# An antibody Fv against inorganic diphosphatase

The binder covers a patch of strands and loops on inorganic diphosphatase, where a cluster of acidic side chains lies beside aromatic rings and a loop bearing an arginine. The structures and binding effects described here all come from computation, not from experiment.

Target sequence: MIKNTKEYLNKIVHIEMDRPLGSFHPRYGFRYEINYGFVPNTVSGDGEEIDAYVMGVNEPLEEFDGKCVAIICRSEEDDDKLVVIPEELGDISDEEIIKATYFQEKRYHITINR

Starting design: VH: DVQLQESGPGLVKPSQSLSLTCSVTGYSITKHSETNWIRQFPGNKLEWMGYIVGKSNTYYNPSLKNRVSITRDTSKNQFFLKLNSVTAEDTARYYCTRIIANGTYWGQGTLVTVSA VL: DIVMTQSQKFMSTSVGDRVSITCKASQNIGSNLAWYQQKPGQSPKLLIYSASYRATGVPDRFTGSGSGTDFTLTINNMKSEDLADYFCQQLSIDSSTFGAGTKLELK

Predicted starting complex, target first:
């Protein structure tokens, strides 16, 4: 079933990291400055699993359960990304999200939805 | 522990199509990992044939000129190579590989001979 | 089309030597280069990714260096198990090419 990414806001989601902190994109060559992965068993509007950033954890992860606090939307493509943090962290500012994701998002015009 | 196993016919006649299967077991499902097909000719030269990432994002070696297609079956964790209009120059050992964040895993390869 | 050139097809060496294998790209590829080791009868094994990062389990006597067009794989304190073929590979979004390989042999 295709899901709207906003349905995840304020919920605990399970993320599997296939681009953990410190790994490199094999084709673009940039280093992942935060943990990045996907929400298993989901289908977004483009038919792929929903992507997610995990913030507030400074070590590489294989998987994570945390609270979705924001959605990153790119104006150039239908490729929303969840922003997930440890539940105990509470929240994270738009400024922190923009800074932390710039390494991958710098080519896009993004909005942050809450 | 990721394992890849190539399978398919070892002998193919010229002008026919070569079809191979890559079966993946062990540590598994990542949206962002790649499955590549690479062949090694007699004399050890390696040639990248193409890759698939996600459900259907495919990229092919232009030197193969639309003869190649790569697909997957998510229900079986399998990936497929089809190479059309083969000639003796397509005789090689064919490998599937998966690229993940910290490694590239290769199957054992399967020899395909193209001969009349 | 990016051509990867390994100018030495064969290199003679001895146990304990420092060996440098080179790879040149026909255009700037940044650091998007991998090195592989292949022993007879085996599949290639990843040694180095992103030009200079060792894959898991690779001894620290293997080091990768370079960026742009000129890349080097260095084996310090060469061991007999290091006798193999070595290949470089570039990766880009829509393509990949390998060097022709360098075979490391005993003197």
């Amino acid at each position: 079933m295709i899901k709207n990414t906003k349905e995840y806001l304020n919920k605990i989601v399970h993320i599997e990291m296939d681009r953990p902190l410190g790994s490199f994109h094999p084709r673009y060559g940039f280093r992942y400055e935060i943990n990045y992965g996907f929400v298993p068993n989901t289908v977004s509007g483009d038919g792929e699993e929903i992507d997610a950033y995990v913030m507030g954890v400074n070590e590489p992860l294989e998987e994570f359960d945390g609270k979705c606090v924001a959605i990153i939307c790119r104006s150039e493509e239908d490729d929303d990304k969840l922003v997930v943090i440890p539940e105990e962290l509470g929240d994270i500012s738009d400024e922190e999200i923009i800074k932390a994701t710039y390494f991958q998002e710098k080519r896009y015009h993004i909005t942050i939805n809450r | 522990d990721v394992q890849l196993q190539e399978s398919g016919p070892g002998l193919v006649k010229p002008s026919q199509s070569l079809s191979l299967t890559c079966s993946v077991t062990g540590y598994s499902i990542t949206k962002h990992s790649e499955t590549n097909w690479i062949r090694q000719f007699p004399g050890n030269k390696l040639e990248w044939m193409g890759y698939i990432v996600g459900k259907s994002n495919t990229y092919y070696n232009p030197s193969l000129k639309n003869r190649v297609s790569i697909t997957r079956d998510t229900s079986k964790n399998q990936f497929f190579l089809k190479l059309n209009s083969v000639t003796a120059e397509d005789t090689a050992r064919y490998y599937c590989t998966r690229i993940i964040a910290n490694g590239t895993y290769w199957g054992q390869g399967t020899l395909v001979t193209v001969s009349a | 089309d990016i051509v990867m050139t390994q100018s030495q097809k064969f290199m003679s060496t001895s146990v304990g030597d420092r060996v440098s294998i080179t790879c040149k790209a026909s255009q700037n590829i940044g650091s998007n280069l991998a090195w592989y080791q292949q022993k007879p009868g085996q599949s290639p094994k990843l040694l180095i990714y992103s030009a200079s990062y060792r894959a898991t389990g690779v001894p620290d006597r293997f080091t990768g260096s370079g960026s742009g067009t000129d890349f080097t794989l260095t084996i310090n304190n060469m061991k007999s198990e290091d006798l193999a073929d070595y290949f470089c590979q570039q990766l880009s979004i829509d393509s990949s090419t390998f060097g022709a390989g360098t075979k490391l042999e005993l003197k």

Binder residues carry H: for the heavy chain or L: for the light chain, while target residues have no prefix. Numbering is sequential along each chain.

## H:K31M

In CDR-H1, H:Lys31 forms a salt bridge with Asp51, hydrogen bonds with Asp18 and Glu49, and lies against Phe38 and Glu48. What happens with methionine here?

Result: Predicted binding is far weaker than for the starting design, and the variant has no reliable placement. Methionine is long but uncharged, so it probably cannot satisfy this acidic cluster.

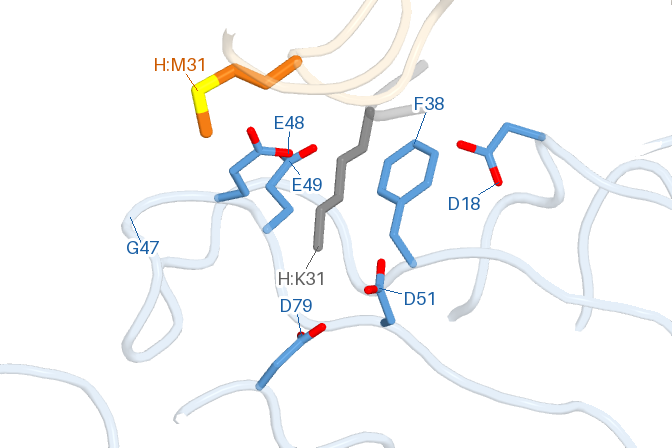
H:K31M near Asp18, Phe38, Glu49 and Asp51, with the old side chain gray, the new one orange and target residues blue. Each close-up shows one of several predicted models, with close polar atoms joined by dashes; a bond that most other predictions lack is treated as absent in the text.

## H:K55I

H:Lys55 in CDR-H2 rests against Gly47 and Glu48, hydrogen bonding to the former's backbone and, through its own backbone, to the latter. How does isoleucine compare?

Result: Predicted affinity is much lower, and the new contacts are uncertain. A branched hydrocarbon likely suits this acidic loop less well than a flexible, positive side chain.

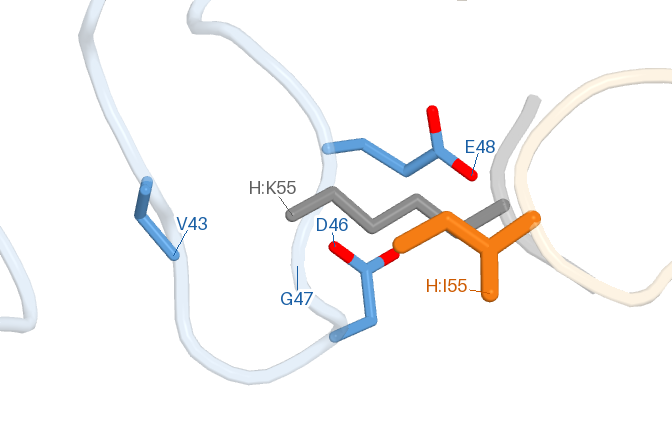
H:K55I beside Gly47 and Glu48.

## H:G54D + L:S92N + L:I93Y

H:Gly54 grazes Glu48. In CDR-L3, the L:Ser92 backbone hydrogen bonds to Arg27, and L:Ile93 touches Arg27 and Tyr28. What follows from enlarging all three?

Result: The variant has far weaker predicted binding and no dependable pose. Aspartate might repel Glu48, or the larger residues might crowd Arg27, but the effects cannot be separated.

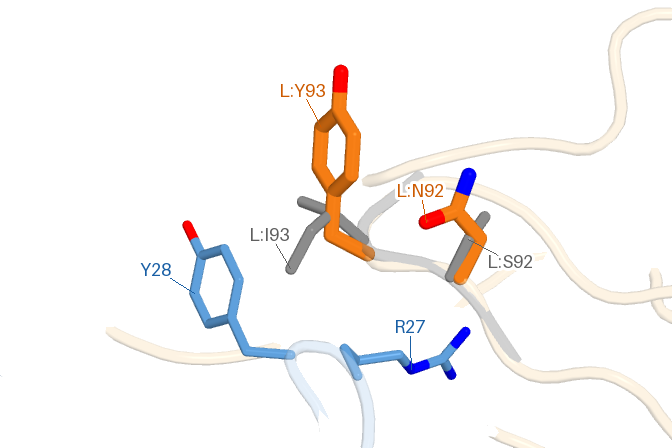
L:S92N + L:I93Y near Arg27 and Tyr28, superimposed on the earlier design's pose.

## H:S33V + H:Y51H + L:Y53Q

H:Ser33 brushes Asp18 and Arg19, H:Tyr51 leans on Arg27, and L:Tyr53 meets Phe24. How do valine, histidine and glutamine fare in their places?

Result: Predicted affinity is lower, with the binder's position unresolved. Losing two tyrosine rings may reduce packing, though no edit can be singled out.

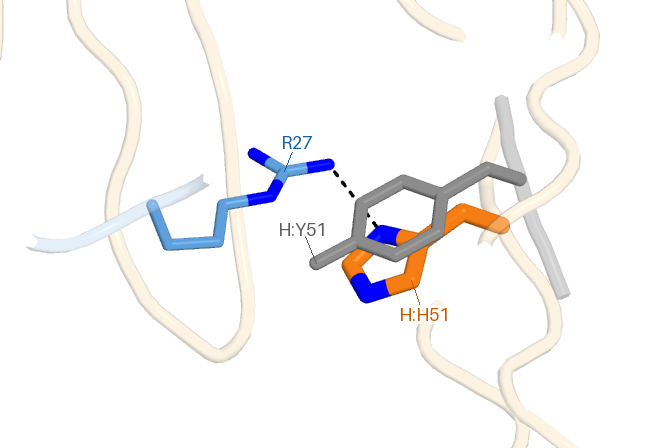
H:Y51H next to Arg27.

## L:S92W

L:Ser92 holds Arg27 through a backbone hydrogen bond. What does tryptophan do at this position?

Result: Much weaker binding is predicted, without a trustworthy pose. Tryptophan has the same backbone atoms, so its bulk may be what disturbs the fit around Arg27.

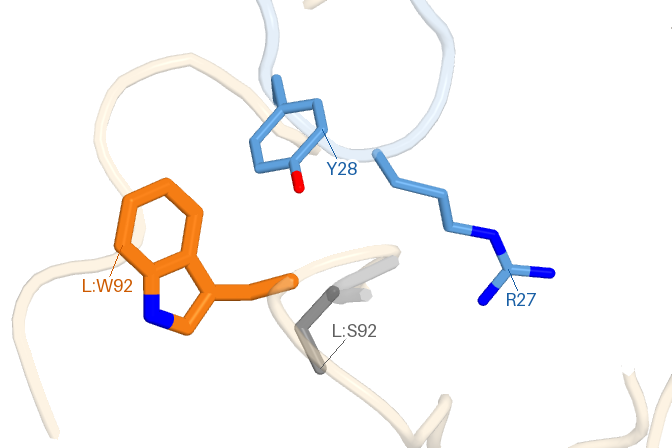
L:S92W near Arg27 and Tyr28, overlaid on the earlier design's pose.

## H:K55V

H:Lys55 contacts Gly47 and Glu48. How does valine, smaller than isoleucine, perform?

Result: Predicted binding is again far weaker, and the contacts cannot be assigned. Like isoleucine, valine branches near the backbone and lacks an amino group to donate a hydrogen bond; either feature could matter.

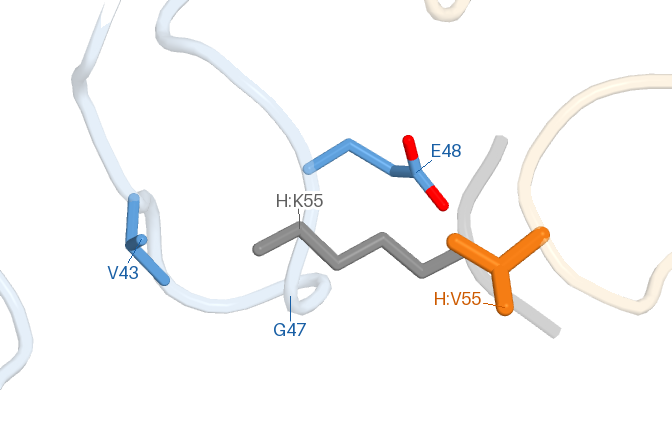
H:K55V beside Val43, Gly47 and Glu48.

## H:K31N

H:Lys31 pairs with Asp51 and bonds to the Glu49 backbone. What if polar asparagine takes its place?

Result: The variant's predicted affinity is far lower, and its placement is unclear. Asparagine can donate hydrogen bonds but is short and neutral, suggesting that polarity alone is insufficient.

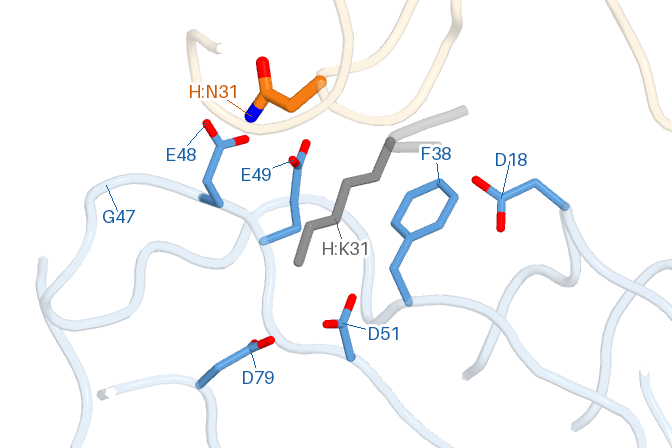
H:K31N near Glu49 and Asp51, superimposed on the earlier design's pose.

## H:K31G

H:Lys31 also uses its backbone to hydrogen bond with Asp18. How does glycine, with no side chain, compare?

Result: Predicted binding is much weaker, with no well-defined pose. All three replacements remove the positive charge, which points to lysine's pairing with the acidic cluster as important.

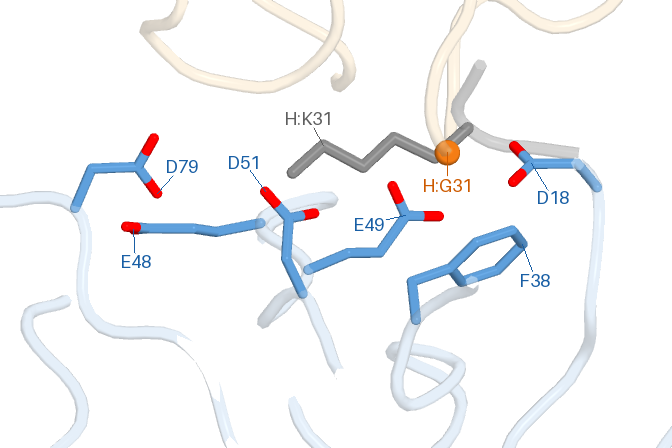
H:K31G near Asp18, Phe38 and Asp51.

## H:G54N

H:Gly54 only skims Glu48. What is the effect of asparagine at this CDR-H2 position?

Result: Far lower affinity is predicted, and the binding geometry is uncertain. So faint an original contact does not explain this; the loop may need glycine's small size or backbone freedom.

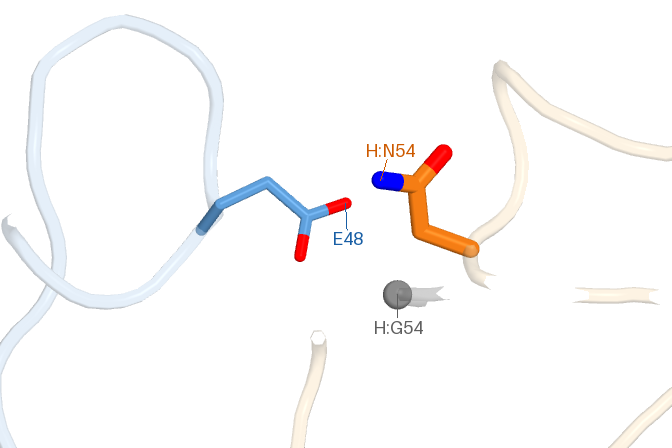
H:G54N near Glu48, overlaid on the earlier design's pose.

## H:T30K

H:Thr30 in CDR-H1 sits against Asp18 and Phe38. What does lysine change?

Result: Predicted binding is stronger, making this variant the best design so far, and the edit carries forward. H:Lys30 keeps both contacts and adds a salt bridge to Glu16, the likely source of the gain. Elsewhere, H:Lys31 loses its packing against Asp51, and L:Ser50 loosens against Phe24.

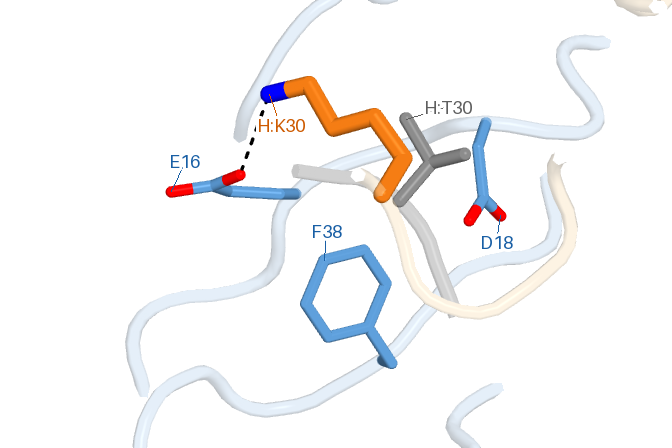
H:T30K with Glu16, Asp18 and Phe38.

## L:S50A

L:Ser50 in CDR-L2 now touches Phe24 only lightly. What comes of removing its hydroxyl?

Result: Predicted affinity is essentially unchanged from the best design so far, and the edit is not kept. Alanine nestles against Phe24, but the added contact seems too small to matter.

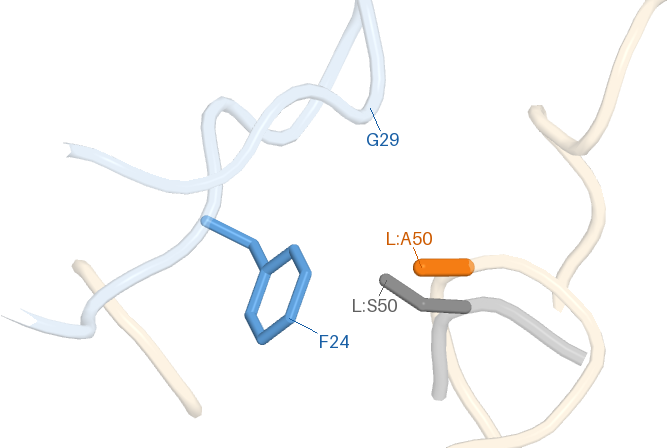
L:S50A near Phe24 and Gly29.

## H:S56T + L:Y49D + L:Y53G

The H:Ser56 backbone hydrogen bonds to Glu48, while framework residue L:Tyr49 and CDR-L2 residue L:Tyr53 both press against Phe24. How does replacing all three turn out?

Result: This variant's predicted binding is far weaker. H:Thr56 merely grazes Glu48, neither new light-chain residue holds a lasting contact, and H:His32 loses touch with Gly37. Stripping the aromatic cover from Phe24 is a plausible cause, though the lost hydrogen bond may contribute.

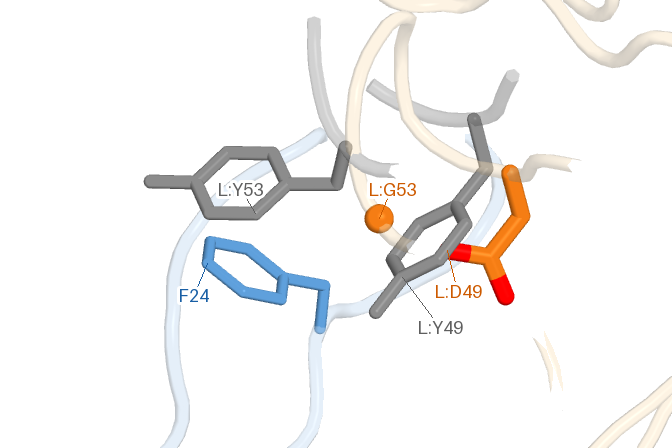
L:Y49D + L:Y53G around Phe24.

## H:E34K + H:N57R + L:N32Q

H:Glu34 forms a salt bridge with Arg27, H:Asn57 hydrogen bonds to Glu48, and L:Asn32 bonds to the Arg27 backbone. What do two positive residues and a longer amide bring?

Result: Predicted affinity is much lower, and no convincing pose emerges. Lysine facing Arg27 could turn attraction into repulsion, but the other edits may share responsibility.

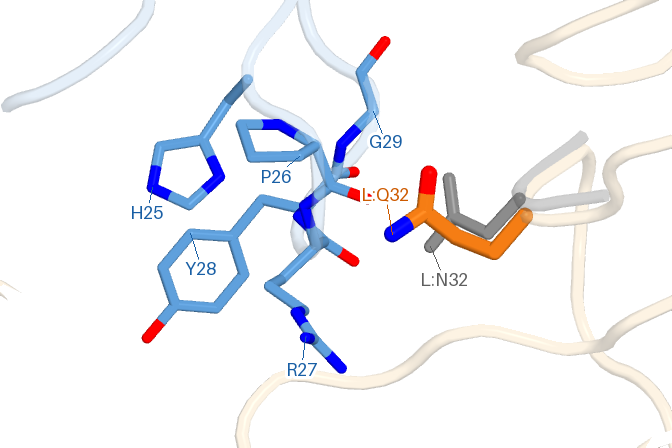
L:N32Q near Pro26, Arg27 and Tyr28, superimposed on the earlier design's pose.

## H:K55L

In the best design so far, H:Lys55 lies along Glu48 and bonds to it through the binder's backbone. How does leucine do?

Result: Weaker binding is predicted. H:Leu55 retains the backbone hydrogen bond but loses the packing. All three hydrocarbon replacements fall short of lysine, suggesting that this loop prefers its charge and reach.

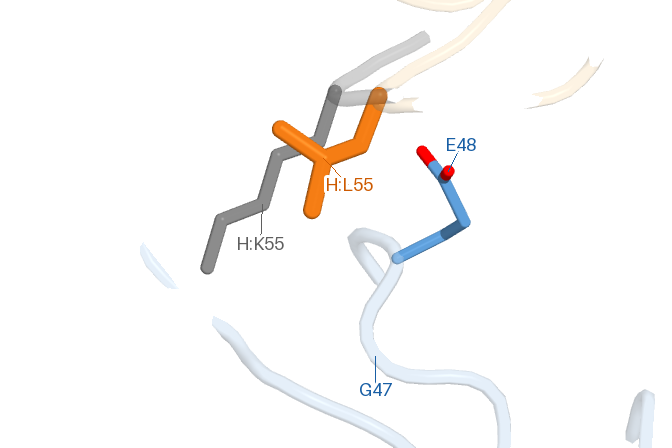
H:K55L beside Gly47 and Glu48.

## H:I29G + H:K30Y + H:S33A

In CDR-H1, H:Ile29 has no persistent target contact, H:Lys30 pairs with Glu16 and touches Asp18 and Phe38, and H:Ser33 brushes Asp18. What happens with glycine, tyrosine and alanine?

Result: Predicted affinity is higher, and all three edits are kept. H:Gly29 grazes Phe38, H:Tyr30 rests on Asp18, and H:Ala33 makes no lasting contact. The Glu16 salt bridge is gone, but H:Tyr27 now hydrogen bonds to Glu16, H:Lys55 regains its bond to Gly47, and L:Ser50 settles against Phe24 again. The loop may have reseated, though no single edit can take the credit.

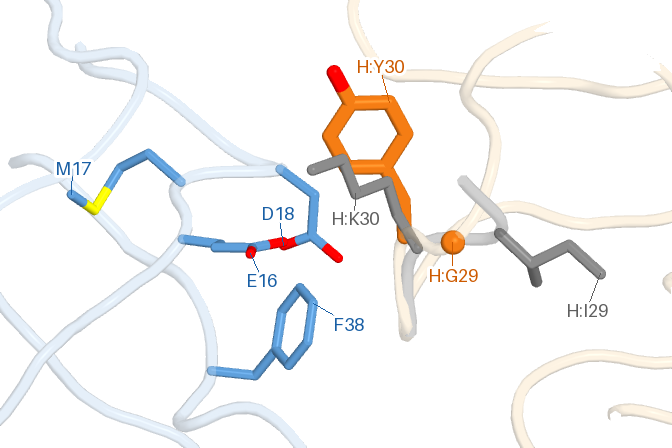
H:I29G + H:K30Y near Glu16, Asp18 and Phe38.

## The final design

The best design overall differs from the start by H:I29G + H:T30Y + H:S33A. Its predicted binding is far stronger, and its modelled interface is moderately confident.

Final sequence: VH: DVQLQESGPGLVKPSQSLSLTCSVTGYSGYKHAETNWIRQFPGNKLEWMGYIVGKSNTYYNPSLKNRVSITRDTSKNQFFLKLNSVTAEDTARYYCTRIIANGTYWGQGTLVTVSA VL: DIVMTQSQKFMSTSVGDRVSITCKASQNIGSNLAWYQQKPGQSPKLLIYSASYRATGVPDRFTGSGSGTDFTLTINNMKSEDLADYFCQQLSIDSSTFGAGTKLELK

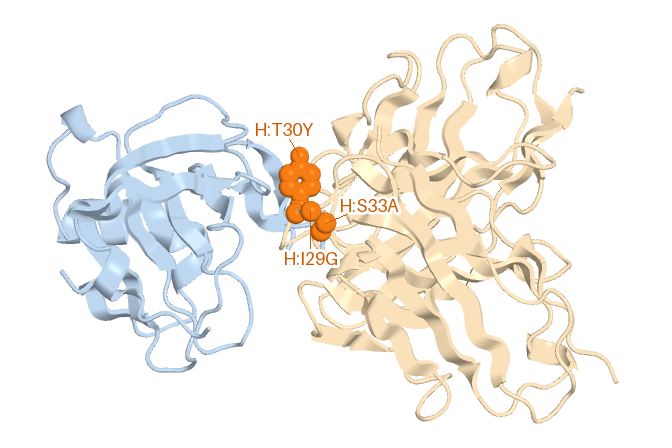
The final complex, with the target pale blue, the binder pale orange and side chains that differ from the start as orange spheres.

## What this target wants from a binder

The predictions favor lysine at H:31, facing Asp51, and at H:55, along Gly47 and Glu48. Every neutral replacement tried at either position weakens predicted binding. H:His32 also bonds to Asp18, Arg19 and Asp51, although it is never varied. Both improved designs give Glu16 a partner, either H:Lys30 or H:Tyr27.

Arg27 is surrounded by acidic H:Glu34, polar H:Asn36 and L:Asn32, aromatic H:Tyr51, and CDR-L3, while Phe24 meets light-chain tyrosines. The predictions favor preserving these arrangements, though much of that evidence comes from combined edits.

They also favor keeping glycine at H:54 and serine at L:92, whereas L:50 accepts serine or alanine. The changes to avoid are neutralizing the two key lysines, adding bulk at H:54 or L:92 and, less certainly, placing positive charge opposite Arg27 or removing the rings around Phe24.